Target: DUF7674 domain-containing protein from Chryseobacterium.

Target sequence: MEKELILNLFNRIPDFKTKFDLDDDDPLFIVFGGLGTYIEELHNSKYKIVKYNIKSATIKNDQDILNIIFNYLSEIFNNDDQEIHNLINVSVWEVIPTLKHGYVIAKDFMSDLMYSEFLKNYPYENHKNDWDNENYYSEEELRRIFEPDSADL

Starting minibinder sequence: SEKEEKKKGLQKFRDFLKDNPDPNLEEVIRQFFRLAQGILDSKEIKEFFKIFKEAMKKSGFPNTFSDLDSDEMEELKKKLLELADELLKE

Predicted structure:
Amino acid sequence: MEKELILNLFNRIPDFKTKFDLDDDDPLFIVFGGLGTYIEELHNSKYKIVKYNIKSATIKNDQDILNIIFNYLSEIFNNDDQEIHNLINVSVWEVIPTLKHGYVIAKDFMSDLMYSEFLKNYPYENHKNDWDNENYYSEEELRRIFEPDSADL
Amino acid sequence: SEKEEKKKGLQKFRDFLKDNPDPNLEEVIRQFFRLAQGILDSKEIKEFFKIFKEAMKKSGFPNTFSDLDSDEMEELKKKLLELADELLKE
């Protein structure tokens, strides 16, 4: 189980293993911690590129990798394994409230099931301003964080 | 600045380790990811990962959070504090 999860992840994101010097038999919280760090790096790239409108191809590639990461997490999250859920919370979700605009990233990339669970464990009100720079959200961003699915617009 | 933010996160993690004499492994990992991971570069995070990997050699998925005894946890804390102190001197 554990090794199969790690190998599946390495196959989906070929450079990830090398980027973080990971092994097939590393503890899962280390491998998942690498994902948390990678999400932060990819998020920072998106924020800089969107703000400055530079290197559109780089933005698209980083968005694709973010989608792959969150799709992988959604698939293993759906297995209803509480130990996997706890590892994801401890190793991945703990970082997200500390990211500039992290709740918008969570809303945009998490499945509805993951996002609902994430908010239960990391309520916005309890974690806003965890990062010691201006991590407040615009009115539009606050609306997005709490926006229901908009399928009927 | 990034250097100032890096120091703040590492200082908070170091303070957690010093101020919490008997943390369990899950608490140490959670606080590491909460306080330090987001401000460490890839080289620095890999150094911390090496320390965690060595501590977890006998632990399996998914019970890694409950498998360290107090002597093992104290050794883990010591190594984490040494690395954090080294990085804070820079």

All structures and binding changes here are computational predictions, not experimental observations.

Mutant 1, F33→Q/F65→Y, ranks about level with the starting design, which remains the baseline. Binder Q33 hydrogen-bonds to target S91, which the phenylalanine lay against, while Y65 leaves target F29, L87 and V90. The binder shifts, and its new contacts may offset the lost packing.

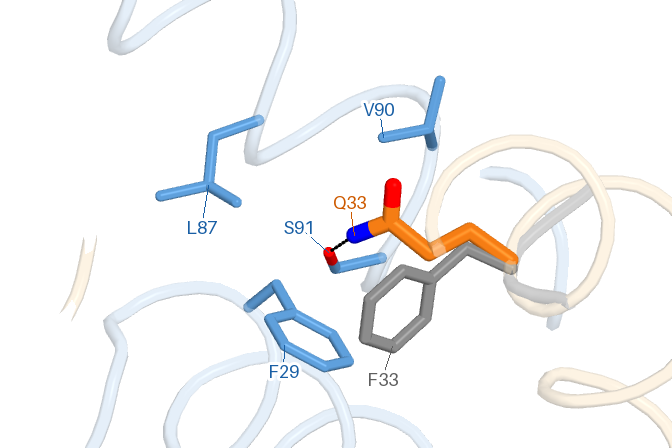
F33→Q near target F29, L87, V90 and S91, with the old binder overlaid on the new pose, the old side chain gray, the new one orange and target residues blue. Dashes in these pictures mark polar contacts in a single prediction; a bond that most other predictions lack is treated as absent in the text.

Mutant 2, R34→N/Q37→S, ranks lower. Binder position 34 trades a salt bridge with target D130 for a hydrogen bond to E94, and the pose moves. Serine seems too short to keep the glutamine's hydrogen bonds to target T37 and the G33 backbone.

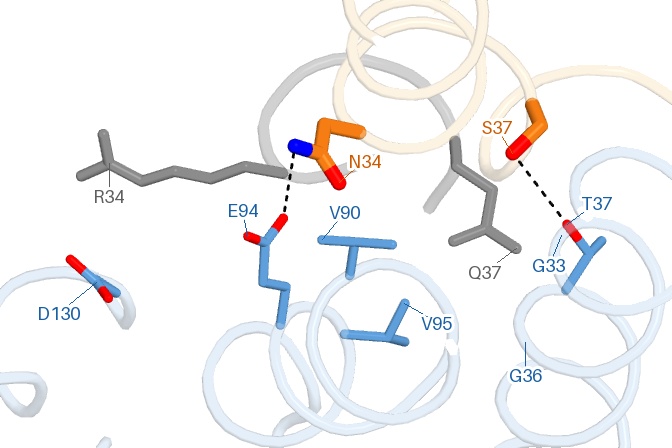
R34→N/Q37→S with target G33, T37, E94 and D130.

Mutant 3, F52→D/F61→L, is far less likely to bind, by the model. No reliable complex emerges. In the baseline, binder F52 rests on target F29 and I30, whereas F61 only grazes target L28. A carboxylate on that hydrophobic patch is a plausible cause, though the mutations are not separated.

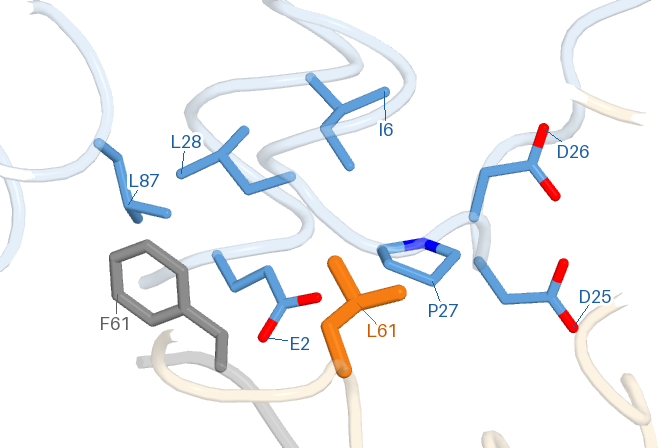
F61→L overlaid on the baseline pose, near target P27, L28 and L87.

Mutant 4, G38→E/F52→M, is expected to reduce affinity. Its placement is uncertain, so only the old contacts offer clues. The new glutamate could be repelled by nearby target E40, and methionine may cover target F29 and I30 less well than a ring.

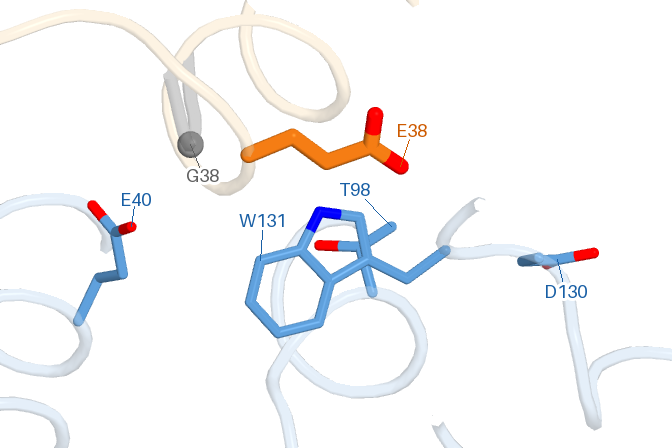
G38→E overlaid on the baseline pose, near target E40, T98, D130 and W131.

Mutant 5, R34→K/Q37→A, ranks lower and yields no dependable structure. Lysine keeps the charge that paired with target D130, but alanine cannot supply the glutamine's hydrogen bonds to target G33 and T37, which may account for the drop.

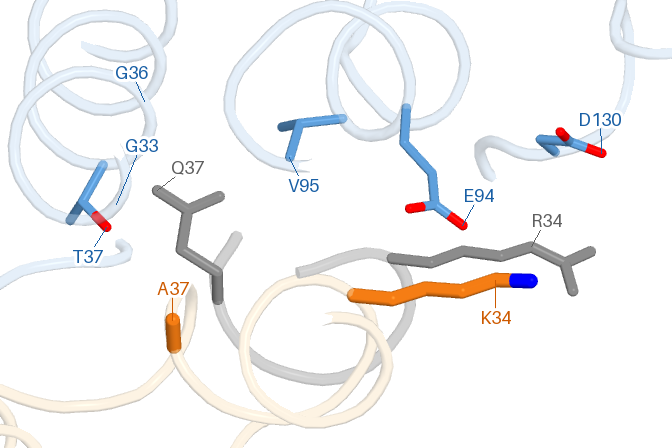
R34→K/Q37→A with target G33, T37, E94 and D130.

With Q37→I/S42→V, mutant 6 ranks far lower, and the model cannot settle on a binding mode. Both mutations remove polar groups: an amide bonded to target G33 and T37, and a hydroxyl near target K19, F20 and E41. This area may need hydrogen-bonding partners.

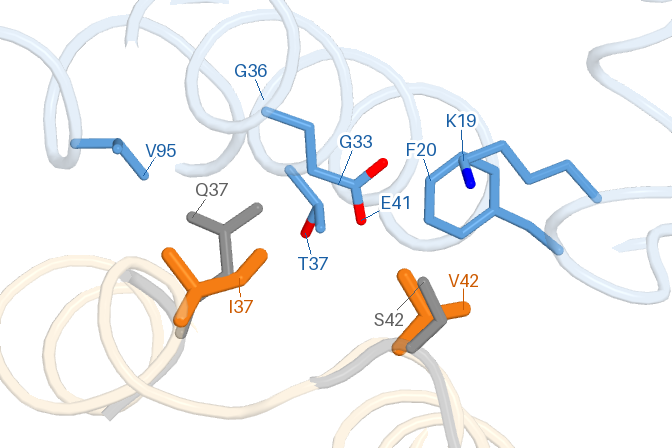
Q37→I/S42→V overlaid on the baseline pose, with target F20, G33, T37 and E41.

Mutant 7, Q37→R/S42→T, is expected to enhance affinity and becomes the baseline. Binder R37 hydrogen-bonds to the backbones of target G33 and S91, while T42 meets target F20 and bonds to E41, both of which serine only skimmed. Either could drive the gain. The binder also picks up target K51 and Y52, although its R34 loses the salt bridge to target D130.

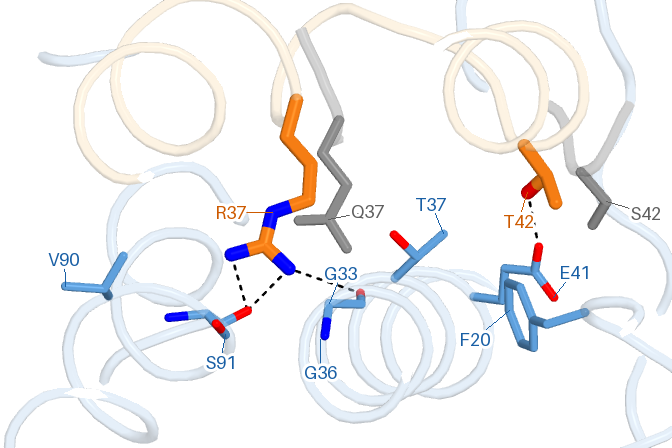
Q37→R/S42→T with target F20, G33, E41 and S91.

Mutant 8, R30→Y/I45→V, ranks higher and is carried forward. Binder Y30 lies against target V90 as arginine did, and a ring may suit that nonpolar neighbor better. The smaller V45 largely withdraws from target T37. The binder also repositions, bringing its E5 against target W131 and its T42 against target E41, so the benefit may be indirect.

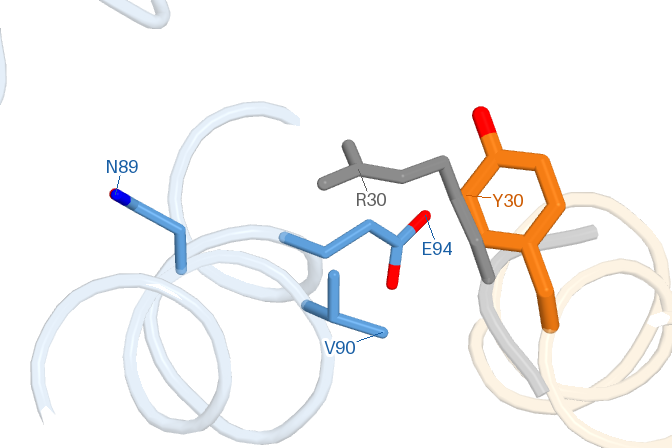
R30→Y with target N89, V90 and E94.

For mutant 9, K6→F/K46→Y, the model finds binding far less likely and gives no trustworthy placement. In the baseline, binder K6 leans on target Y52, while K46 bonds to the target K19 backbone and pairs with D21. Tyrosine cannot keep that salt bridge, though either mutation could be responsible.

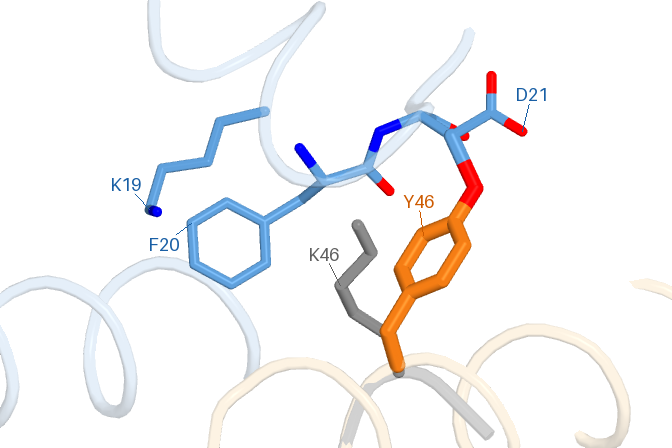
K46→Y with target K19, F20 and D21.

Mutant 10, E5→R/F49→Y, ranks far lower. Binder R5 still touches target W131. Y49 keeps target I30 and G33 and adds a hydrogen bond to the G33 backbone, but loses G34. A hydroxyl may fit poorly against this glycine-lined surface, yet the contacts do not clearly explain so large a fall.

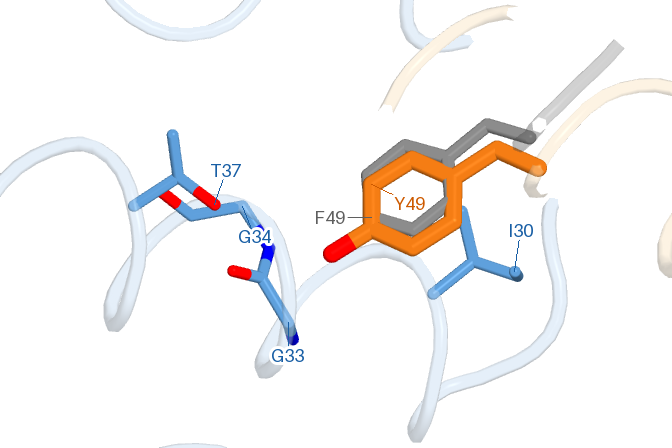
F49→Y with target I30, G33, G34 and T37.

Mutant 11, I39→K/M56→A, leaves predicted affinity about unchanged, and the baseline stays. Binder I39 only brushed target K51 and Y52, and lysine finds no lasting partner. A56 keeps target P27 but loses F29, suggesting that methionine's bulk is dispensable here.

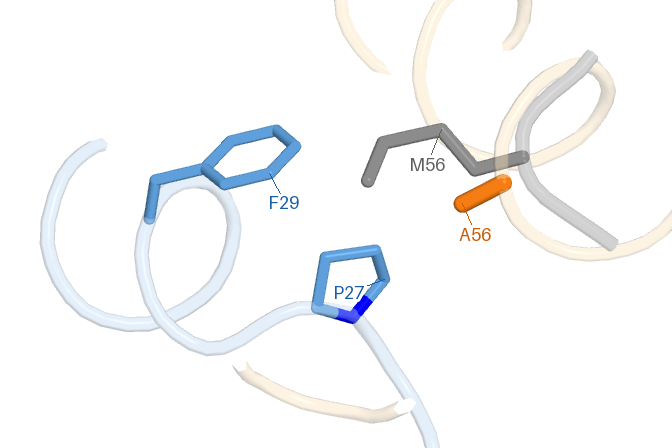
M56→A with target P27 and F29.

Mutant 12, R37→T/F49→L, is expected to reduce affinity sharply. Threonine retains target V95 but loses the arginine's bonds to the G33 and S91 backbones, along with its salt bridge to target E94 in this baseline. Leucine holds target I30 without reaching G33 or G34, and the binder shifts. Both side chains appear too short.

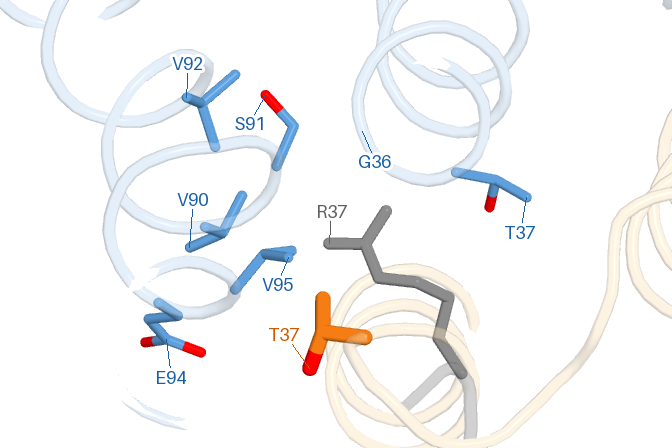
R37→T with target T37, S91, E94 and V95.

Mutant 13, R37→I/F61→G, ranks lower. Isoleucine sits against target G33 but makes none of the arginine's polar contacts. Binder position 61 has no stable target contact before or after, although glycine could loosen its loop.

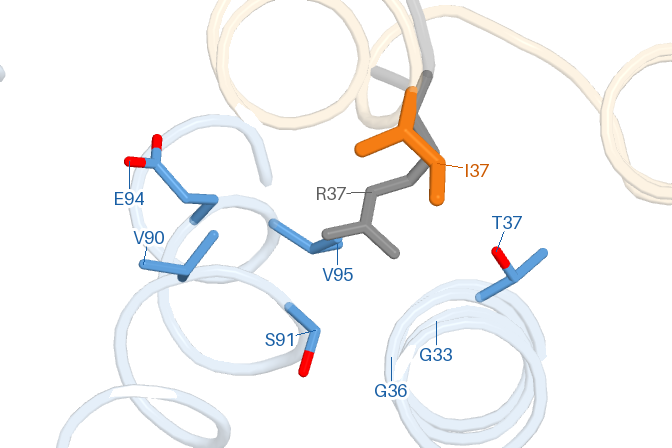
R37→I with target G33, S91, E94 and V95.

Mutant 14, R37→M/F61→G, ranks far below the baseline. Methionine likewise touches target G33 without hydrogen bonding, and binder G61 stays off the target. Since only position 37 differs from the previous mutant, a longer side chain alone does not seem to replace arginine.

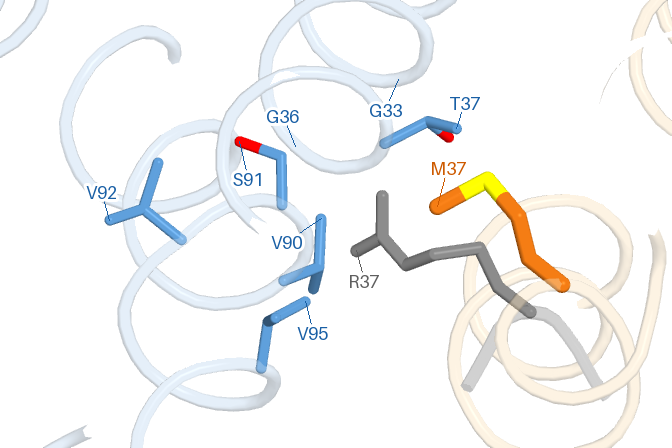
R37→M with target G33, S91 and V95.

Mutant 15, I29→A/D41→T, is more likely to bind, by the model, and becomes the baseline. Binder A29 still meets target F29, and position 41 has no persistent partner in either form. Elsewhere, binder T42 gains target T37 and binder F52 gains target I30, while the contact with target W131 goes. The smaller alanine may let the helices settle, or losing a negative charge may suit this acidic target.

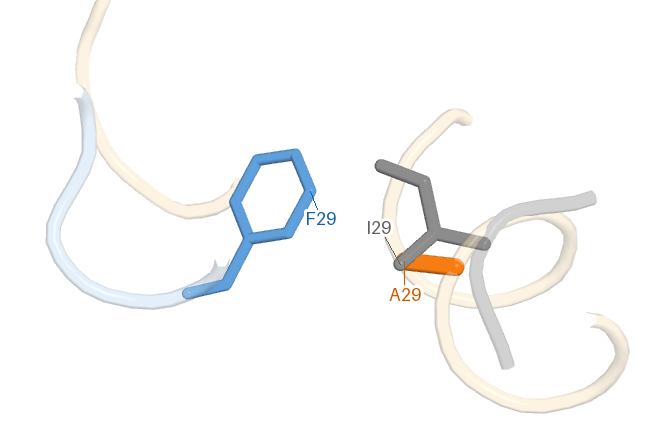
I29→A with target F29.

Mutant 16, G38→Q/E82→D, ranks lower. Binder position 38 keeps its backbone hydrogen bond to target K51, and position 82 stays out of the interface. The contacts leave this loss unexplained.

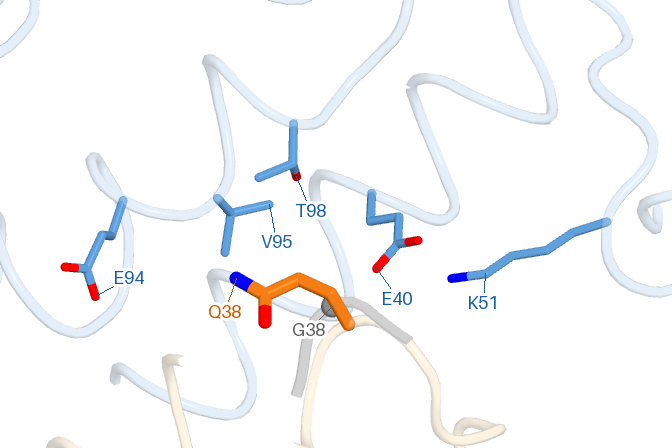
G38→Q with target E40, K51, E94, V95 and T98.

A large reduction in affinity is expected for mutant 17, R37→I/T64→A. Isoleucine again gives up the bonds to the target G33 and S91 backbones. Alanine loses the threonine's hydrogen bonds to target E2 and the L28 backbone, and its packing against F29. The binder's backbone bonds to target K51 and Y52 also vanish, so the damage is probably shared.

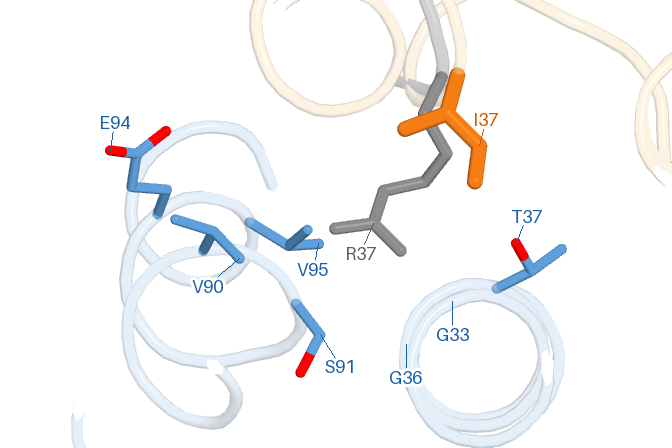
R37→I with target G33, T37, S91 and V95.

Mutant 18, F49→L/F52→N, ranks far lower and cannot be placed reliably. The baseline's phenylalanines together cover target F29, I30, G33 and G34. A smaller leucine and a polar asparagine presumably leave that surface poorly filled.

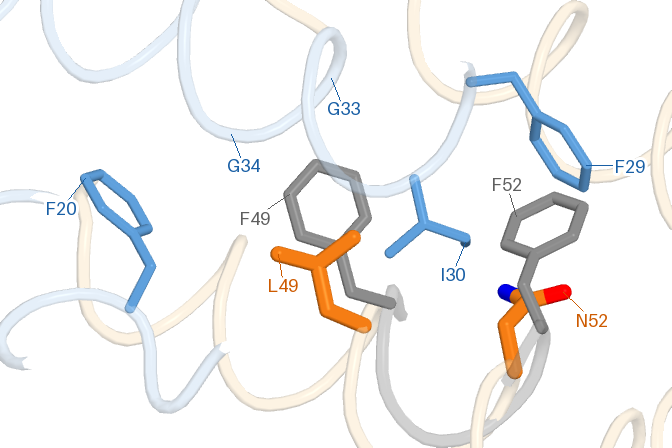
F49→L/F52→N with target F29, I30, G33 and G34.

The best design is mutant 15, which carries I29→A/R30→Y/Q37→R/D41→T/S42→T/I45→V. It ranks far higher than the start, and its interface is predicted with confidence.

Final sequence: SEKEEKKKGLQKFRDFLKDNPDPNLEEVAYQFFRLARGILTTKEVKEFFKIFKEAMKKSGFPNTFSDLDSDEMEELKKKLLELADELLKE

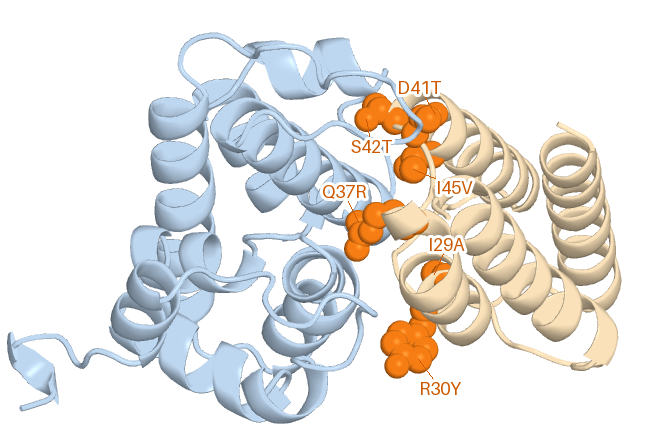
The final complex, with the target pale blue, the binder pale orange and side chains that differ from the start as orange spheres.

The predictions favor a hydrophobic center, with binder F49 and F52 covering target F29, I30, G33 and G34. Every mutant that replaces either phenylalanine ranks lower, though always with a second mutation present. Beside that center, they favor arginine at binder position 37, a long hydrogen-bond donor that reaches the target G33 and S91 backbones. Short or nonpolar residues there consistently accompany losses.

Around the rim, the favored design pairs binder T42 with target F20 and E41, binder K46 and K53 with target D21 and D26, and binder T64 with target E2 and L28. Binder Y30 with V45, and A29 with T41, are supported as pairs, while positions 33, 39, 56 and 65 appear more tolerant. Within the limits of paired mutations, the predictions argue against shrinking or adding polarity to the rings at binder positions 49 and 52, replacing binder G38, or stripping the polar groups from binder positions 37, 42, 46 and 64.